Swapping side chains on a minibinder against an Acinetobacter reductase

The binder covers a two-part surface on its target, the 3-oxoacyl-[acyl-carrier-protein] reductase of Acinetobacter. One part is a helical stretch where arginines stand among valines and alanines. The other is a group of loops that expose backbone, a threonine, a tyrosine and another arginine. All structures and binding outcomes here are computed, and none has been measured.

Target sequence: MARKVLISAGGSGIGRCIAEAFLAHHDEVFVCDINAESLAQFQKAYPALHIYACDLSNHDEIKSMFSDAISKLGHIDVLVNNTGISGPTIAAEELSFADWSAVLNLNLNSTFAITQLAIPFLKQSEAGVIINMSSIAGRLGYPYRLAYATSKWGLIGFTKTLSMELGADNIRVNAILPGAVDGERVQRVLQARADVAQTSLDAVTQNALKNQSLKYFVNPKHIADLCIFLASESGCSISGQILPIDGDKQCLS

Starting binder, 94 residues: MTRREEVNRKAREIVAEVRRDPDASMQTLRLALSEILENAVSNGLIDERQKDMLLEDLEDDIEAVGGDDAAAIEAVLREQAEILAEYGIDITRS

Co-folded model of the target and the binder:
């Protein structure tokens, strides 16, 4: 039976990979994202995909998006909270209050707002699932990324608390903590650095990965596969968990 | 001079100042790109949502490049030039 899946920030990157994985399992998928052009391109490739362009920093837009999601899905079996921004890389004493607030609002408050709306509809599922996309910055310190790391640590408390509250309703709640994720942009910027420094791509790549045991970037498809597993029947005993997928990264420096 | 031509002239001046600065850091680069993008918004080449997305793209490149040395700054500038060109913002012509 097709699961009813809501994914925030599902128009590109990791979120799109997750959405594609659920679509490949013949689930009914609704994604929202701020980038309307990315959503339209995505829906062209997957005509059954439901899309909604919205700014998740805006509470009224969240409510409108969620109303449309329920009208399309009827209820929710899987909620993937993938919304987030990195914010600036900056010393703590130089970080503006506005930038601090914007990061927390998008990464935490929007996640809370969507989740709060979704809980009554997750309770209509026989086996509801919430997956919160955090980061290894949610379990490690991250110099010069104070707002980002704070928000990603906040998702840990959010996950642990909701798992306890919702367990009686057979709703499982877990967090995934990605490390350094591969992508075309990562490869292009590493190639540019290799060119400027007159060295090999392999050398700059090995240096970028020096603080992790596995010497390759995380494949975003493997993050999506973990989401599928957590949402499956085989994941039925996994709740309240904080699950790194990070190549055994030891620190963020 | 058109609004686009004025934005691009200013953008190239700002980038040239970054390249001449022996003490440039990633913060120098952030301030430079933020000024370019705010000017582009003021002149109607992009809107505020596009500016926010482009600033996130900048932060992604800074994180990915792994460093704060001159080679890292130049690598980020080269990637940003490619991205900005898609929006009609040309920082590479002097």
């Amino acid at each position: 039976m097709a699961r009813k899946v809501l994914i925030s920030a599902g128009g590109s990157g990791i979120g799109r990979c997750i959405a594609e994985a659920f679509l490949a399992h013949h689930d009914e998928v609704f994604v929202c994202d701020i980038n309307a052009e990315s959503l339209a391109q995505f829906q062209k490739a997957y005509p059954a995909l439901h899309i909604y362009a919205c700014d998740l920093s805006n509470h009224d837009e969240i409510k409108s998006m969620f109303s449309d999601a329920i009208s399309k899905l009827g209820h929710i079996d899987v909620l993937v909270n993938n919304t987030g921004i990195s914010g600036p890389t900056i010393a703590a004493e130089e970080l503006s209050f506005a930038d601090w607030s914007a990061v927390l609002n998008l990464n935490l408050n929007s996640t809370f707002a969507i989740t709060q709306l979704a809980i009554p509809f997750l309770k209509q599922s026989e086996a509801g699932v919430i997956i919160n996309m955090s980061s290894i910055a949610g379990r490690l310190g991250y110099p010069y990324r104070l707002a980002y790391a704070t928000s990603k640590w906040g998702l840990i408390g959010f996950t642990k608390t909701l798992s306890m509250e919702l367990g009686a309703d057979n709703i499982r709640v877990n967090a995934i903590l990605p490390g350094a994720v591969d992508g075309e942009r990562v490869q292009r910027v590493l190639q540019a650095r290799a060119d400027v420094a007159q060295t090999s791509l392999d050398a700059v790549t090995q240096n970028a990965l020096k603080n992790q045991s596995l010497k390759y970037f995380v494949n975003p498809k493997h993050i999506a596969d973990l989401c599928i597993f957590l949402a499956s029947e085989s994941g039925c005993s996994i709740s309240g968990q904080i699950l790194p997928i990070d190549g055994d990264k030891q620190c963020l420096s | 001079m058109t609004r686009r031509e004025e934005v691009n002239r200013k953008a190239r001046e700002i980038v040239a100042e970054v390249r001449r600065d022996p003490d440039a850091s990633m913060q120098t680069l952030r301030l430079a790109l933020s000024e370019i993008l705010e000017n582009a918004v003021s002149n109607g080449l992009i809107d505020e949502r596009q500016k926010d997305m482009l600033l996130e793209d900048l932060e992604d490149d800074i994180e990915a490049v792994g460093g704060d040395d001159a080679a890292a700054i130049e690598a980020v500038l080269r990637e940003q030039a490619e991205i900005l060109a898609e929006y009609g913002i040309d920082i590479t012509r002097s």

The binder's helices 3 and 4 lie along target residues 185 to 197, while helices 2 and 3 reach the loop around target T89. Each variant is compared with its parent, the best design so far, which at first is the starting binder.

G67S, compared with the parent, is predicted to reduce affinity. In the loop after the binder's helix 3, G67 only grazes target R193. Serine adds a hydrogen bond to that arginine, but the neighboring G66 loses its backbone hydrogen bond to it. The turn may depend on glycine's flexibility.

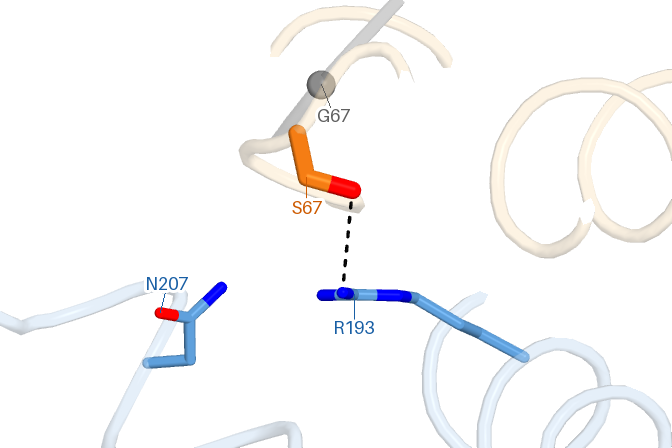
G67S near target R193 and N207, with the old side chain gray, the new one orange and target residues blue. Each close-up shows one of several predicted models, with close polar atoms joined by dashes; the description keeps to bonds found in a majority of the models.

For V65I, the computed verdict is a loss. V65, in helix 3, rests against target V189 and R193, and its backbone hydrogen-bonds to R193. Isoleucine is just one carbon larger, yet the binder can no longer be placed reliably, which suggests a tight space.

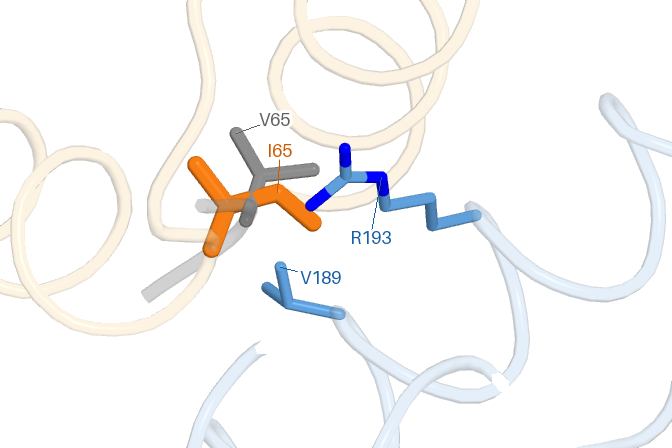
V65I with target V189 and R193.

With E56G, predicted affinity is maintained. E56, in helix 3, lies against target I85 and hydrogen-bonds to the backbone of S86 and G87. Glycine keeps no lasting contact, and binder R30 loses a hydrogen bond to target T89. Binder E79 and I83 now touch target R185, perhaps compensating. The tie leaves the parent in place.

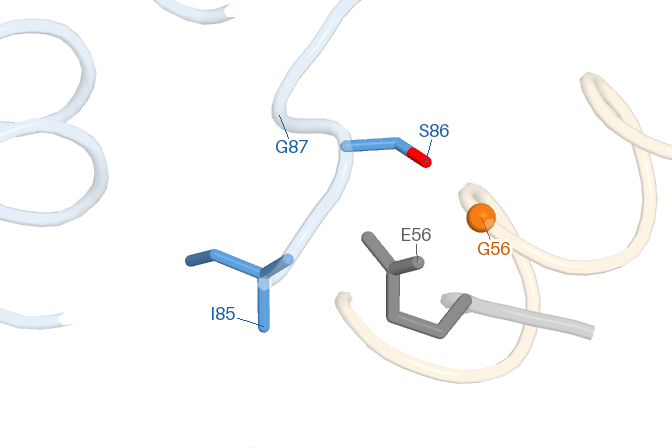
E56G with target I85, S86 and G87.

Modelled binding after D61E and A71G is far worse than the parent's. D61, in helix 3, forms a salt bridge with target R185, and A71, in helix 4, sits against target V196 and A197. The variant has no trustworthy docked structure. Glutamate could overshoot the salt bridge, while glycine removes a methyl group and tends to loosen helices. Either could be responsible.

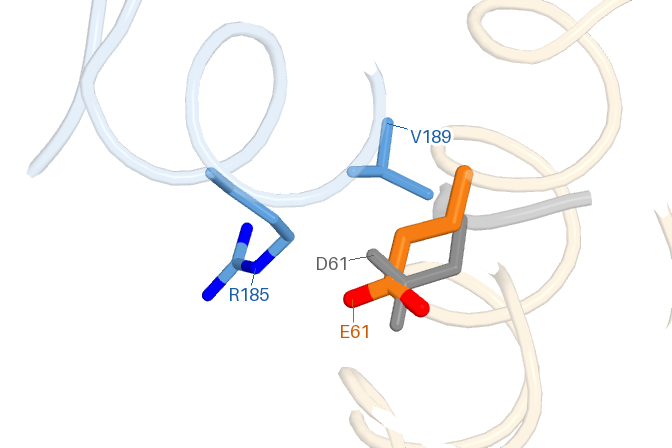
D61E with target R185 and V189.

E63Q with A71G is predicted to lower affinity. E63, in helix 3, hydrogen-bonds to target Y142 and pairs with R145. Glutamine gives up the charge, glycine again removes the methyl facing target V196 and A197, and the binding position becomes uncertain. A71G is common to both losses but is not tested alone.

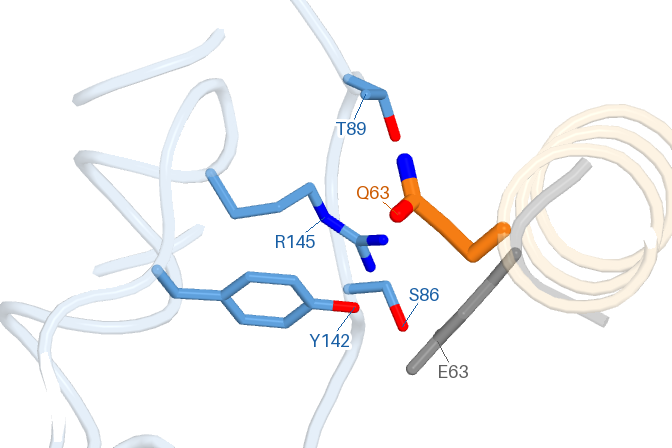
E63Q, laid onto the parent's pose, with target S86, T89, Y142 and R145.

The computed verdict on V65Y with V76Y is a large loss. V65 fits against target V189 and R193, whereas V76, in helix 4, just brushes V189. No dependable complex emerges with the tyrosines. Crowding at 65 would agree with the isoleucine result, though the ring at 76 may contribute.

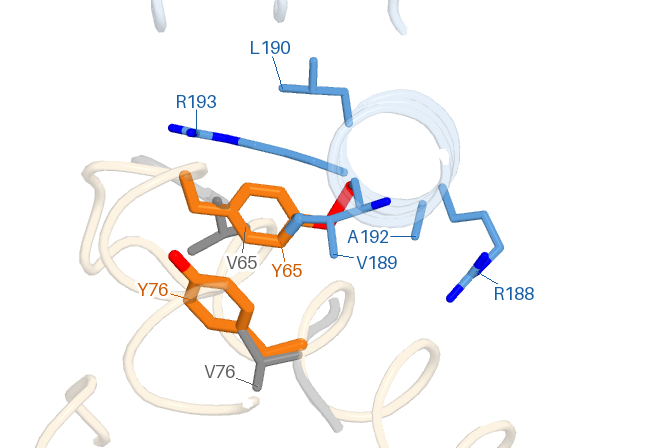
V65Y and V76Y with target R188, V189, L190, A192 and R193.

With E74M and A75W, predicted affinity worsens sharply. Both sit in helix 4, E74 against target V196 and A75 against target A192 and R193. The variant's placement is unresolved. Tryptophan plausibly forces apart helices that alanine lets approach closely, but methionine's share is unknown.

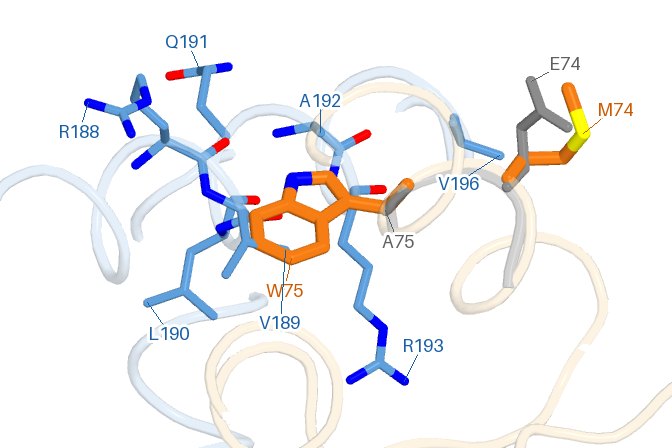
A75W and E74M, laid onto the parent's pose, with target residues R188 through R193 and V196.

Modelled binding after V76E is on par with the parent's. Glutamate turns a marginal contact with target V189 into a salt bridge with R185, and binder E59 gains one with target R145. However, binder R30 and E63 lose hydrogen bonds to target T89 and Y142, respectively. The changes may cancel, and the parent stays.

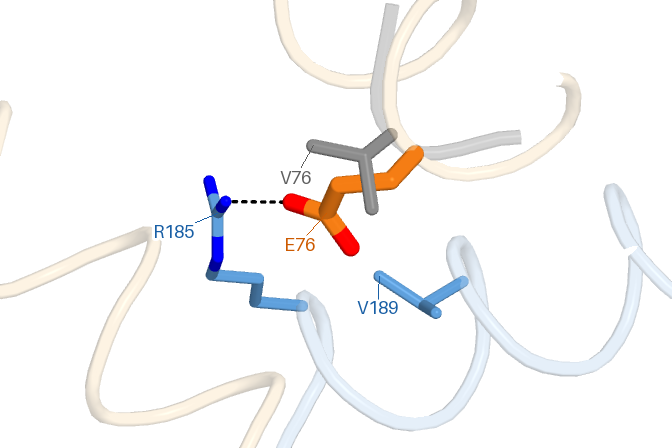
V76E with target R185 and V189.

E79R is predicted to enhance affinity. E79, in helix 4, leans on target R188 and V189 and forms a salt bridge with R188. Arginine still touches both but puts positive charge beside positive charge. Elsewhere, binder D60 and D61 gain contact with target R185 and V189, while R30 loses a hydrogen bond to target T89 and A71 leaves target V196. These contacts do not readily explain the gain. E79R is carried forward.

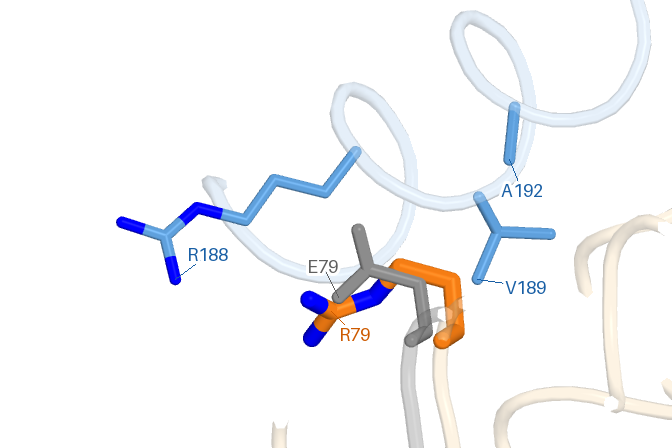
E79R with target R188, V189 and A192.

For R30I with E59M, the computed verdict is a heavy loss. In this parent R30, in helix 2, only skims the target's T89 loop and D99. E59, in helix 3, lies along target G87 to T89 and hydrogen-bonds to both the backbone and side chain of T89. Neither replacement side chain can make comparable bonds, and the variant cannot be docked with confidence. E59 has more to lose, although the swaps are not separated.

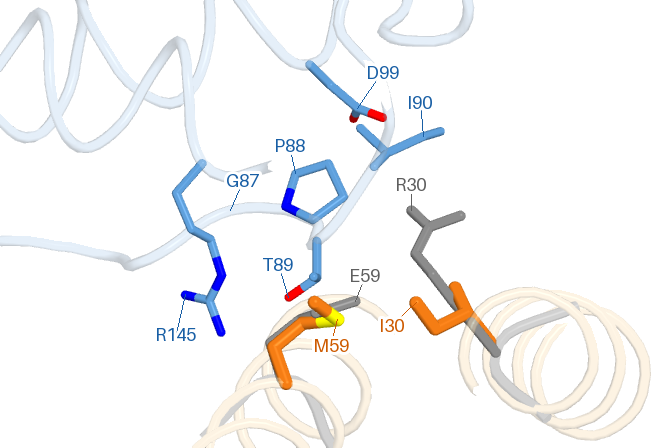
E59M and R30I, laid onto the parent's pose, with target G87, P88, T89, I90, D99 and R145.

With E59V and A75G, predicted affinity falls steeply, and no reliable arrangement is found. Valine cannot reproduce E59's side-chain hydrogen bonding to target T89, and glycine removes the methyl that meets target A192 and R193. Both residues also suit helices less well than those they replace, so either could matter.

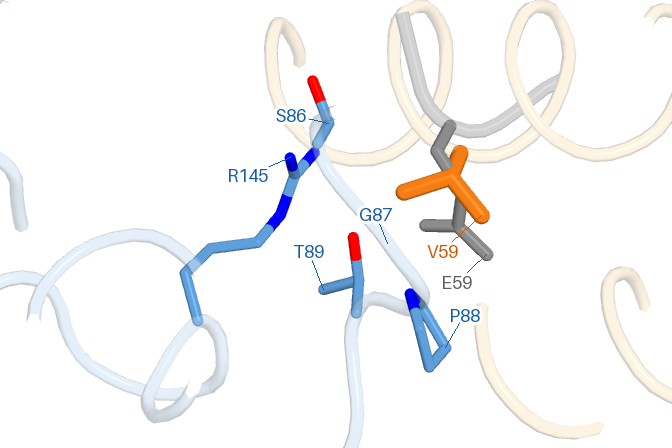
E59V, laid onto the parent's pose, with target S86, G87, P88, T89 and R145.

Modelled binding after R30T and E63I is far better than the parent's. Where R30 hardly reached, the short threonine settles against target P88 and T89 and hydrogen-bonds to T89's backbone. I63 gives up the bonds to target Y142 and R145 and lies against R145, whose stem offers a nonpolar surface. Binder Q27 now engages target I90 and the backbone of A91, and A64 meets target R185. A closer fit to the loops may explain the gain, though neither swap can be credited alone. Both are carried forward.

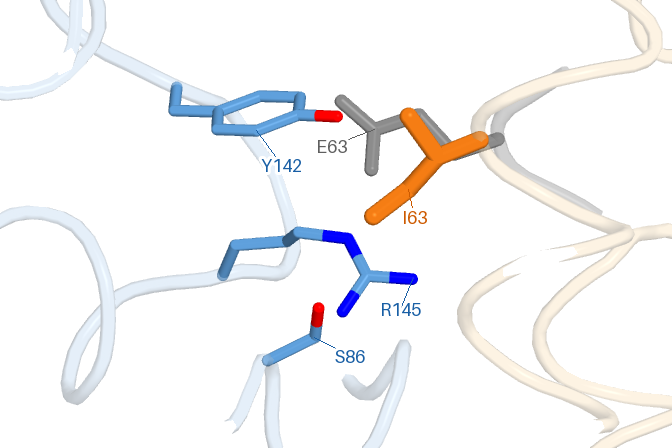
E63I with target S86, Y142 and R145.

E56G with R79E is predicted to raise affinity. Glycine gives up E56's contacts with target I85 and S86. Restoring glutamate at 79 replaces like-charge proximity to target R185 and R188 with a salt bridge to R188 and contact with A192. Binder D61 also pairs with R188 and A64 reaches target V189, although D57 and D60 lose hydrogen bonds to target R185 and S86. Charge matching is a tempting explanation, but the opposite swap at 79 was favored earlier, when E56G alone was neutral, so context probably matters. This variant becomes the parent.

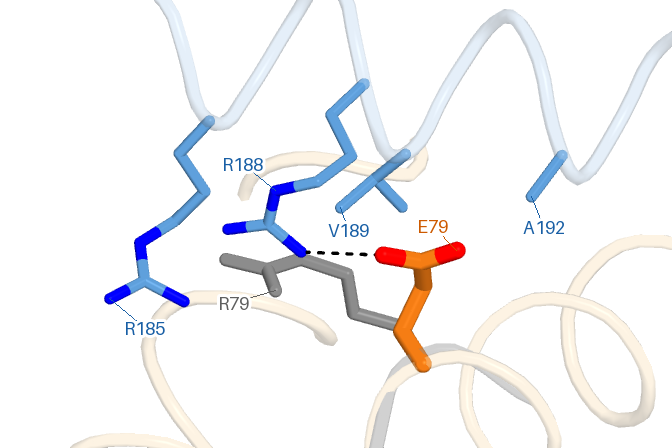
R79E with target R185, R188, V189 and A192.

The computed verdict on E59D with V65K is a large loss. E59 here both hydrogen-bonds to target T89 and pairs with R145, and aspartate may be too short to do the same. Lysine replaces the compact V65 with a long, positive side chain beside target R193. With the complex too uncertain to read, both remain suspects.

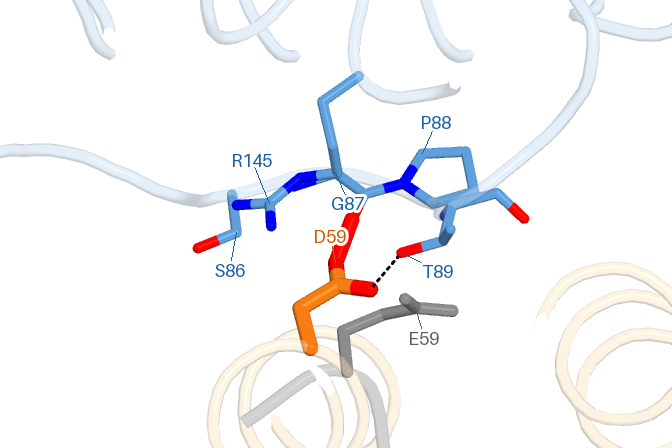
E59D with target S86, G87, P88, T89 and R145.

The best design overall carries R30T, E56G and E63I, with position 79 back at its original glutamate. It has a confidently modelled interface and is predicted to bind far better than the starting binder.

Final binder: MTRREEVNRKAREIVAEVRRDPDASMQTLTLALSEILENAVSNGLIDERQKDMLLGDLEDDIIAVGGDDAAAIEAVLREQAEILAEYGIDITRS

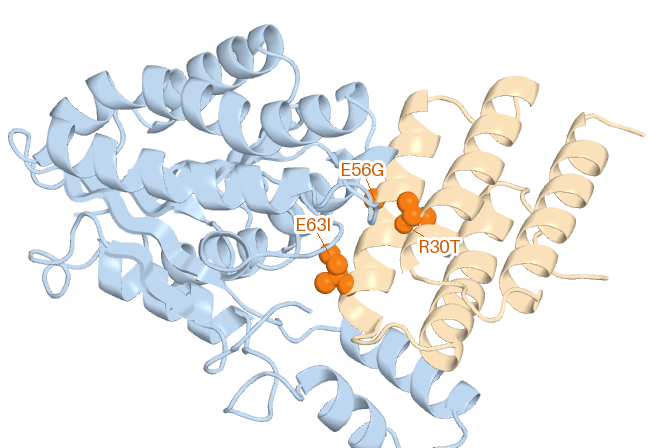
The whole final complex, with the target pale blue, the binder pale orange and side chains that differ from the start as orange spheres.

Along the target's helical stretch, the predictions favor acids facing arginines: binder D57, D60 and D61 at target R185, D61 and E79 at R188, and D69 at R193. More acid is not automatically better, as V76E shows, and the preference at 79 seems to depend on context. Between these charges, the favored design keeps compact side chains at binder 64, 65, 71 and 75, against target V186, V189, A192, V196 and A197, and glycine at 67.

At the target's loops, the predictions favor glutamate at binder 59, reaching target T89 and R145, and the combination of threonine at 30 and isoleucine at 63, with Q27 meeting target I90 and A91. Position 56 can do without a side chain. They argue against enlarging V65 or putting serine at 67. Replacing E59, lengthening D61 or changing the alanines at 71 and 75 also looks risky, though that evidence comes only from paired swaps.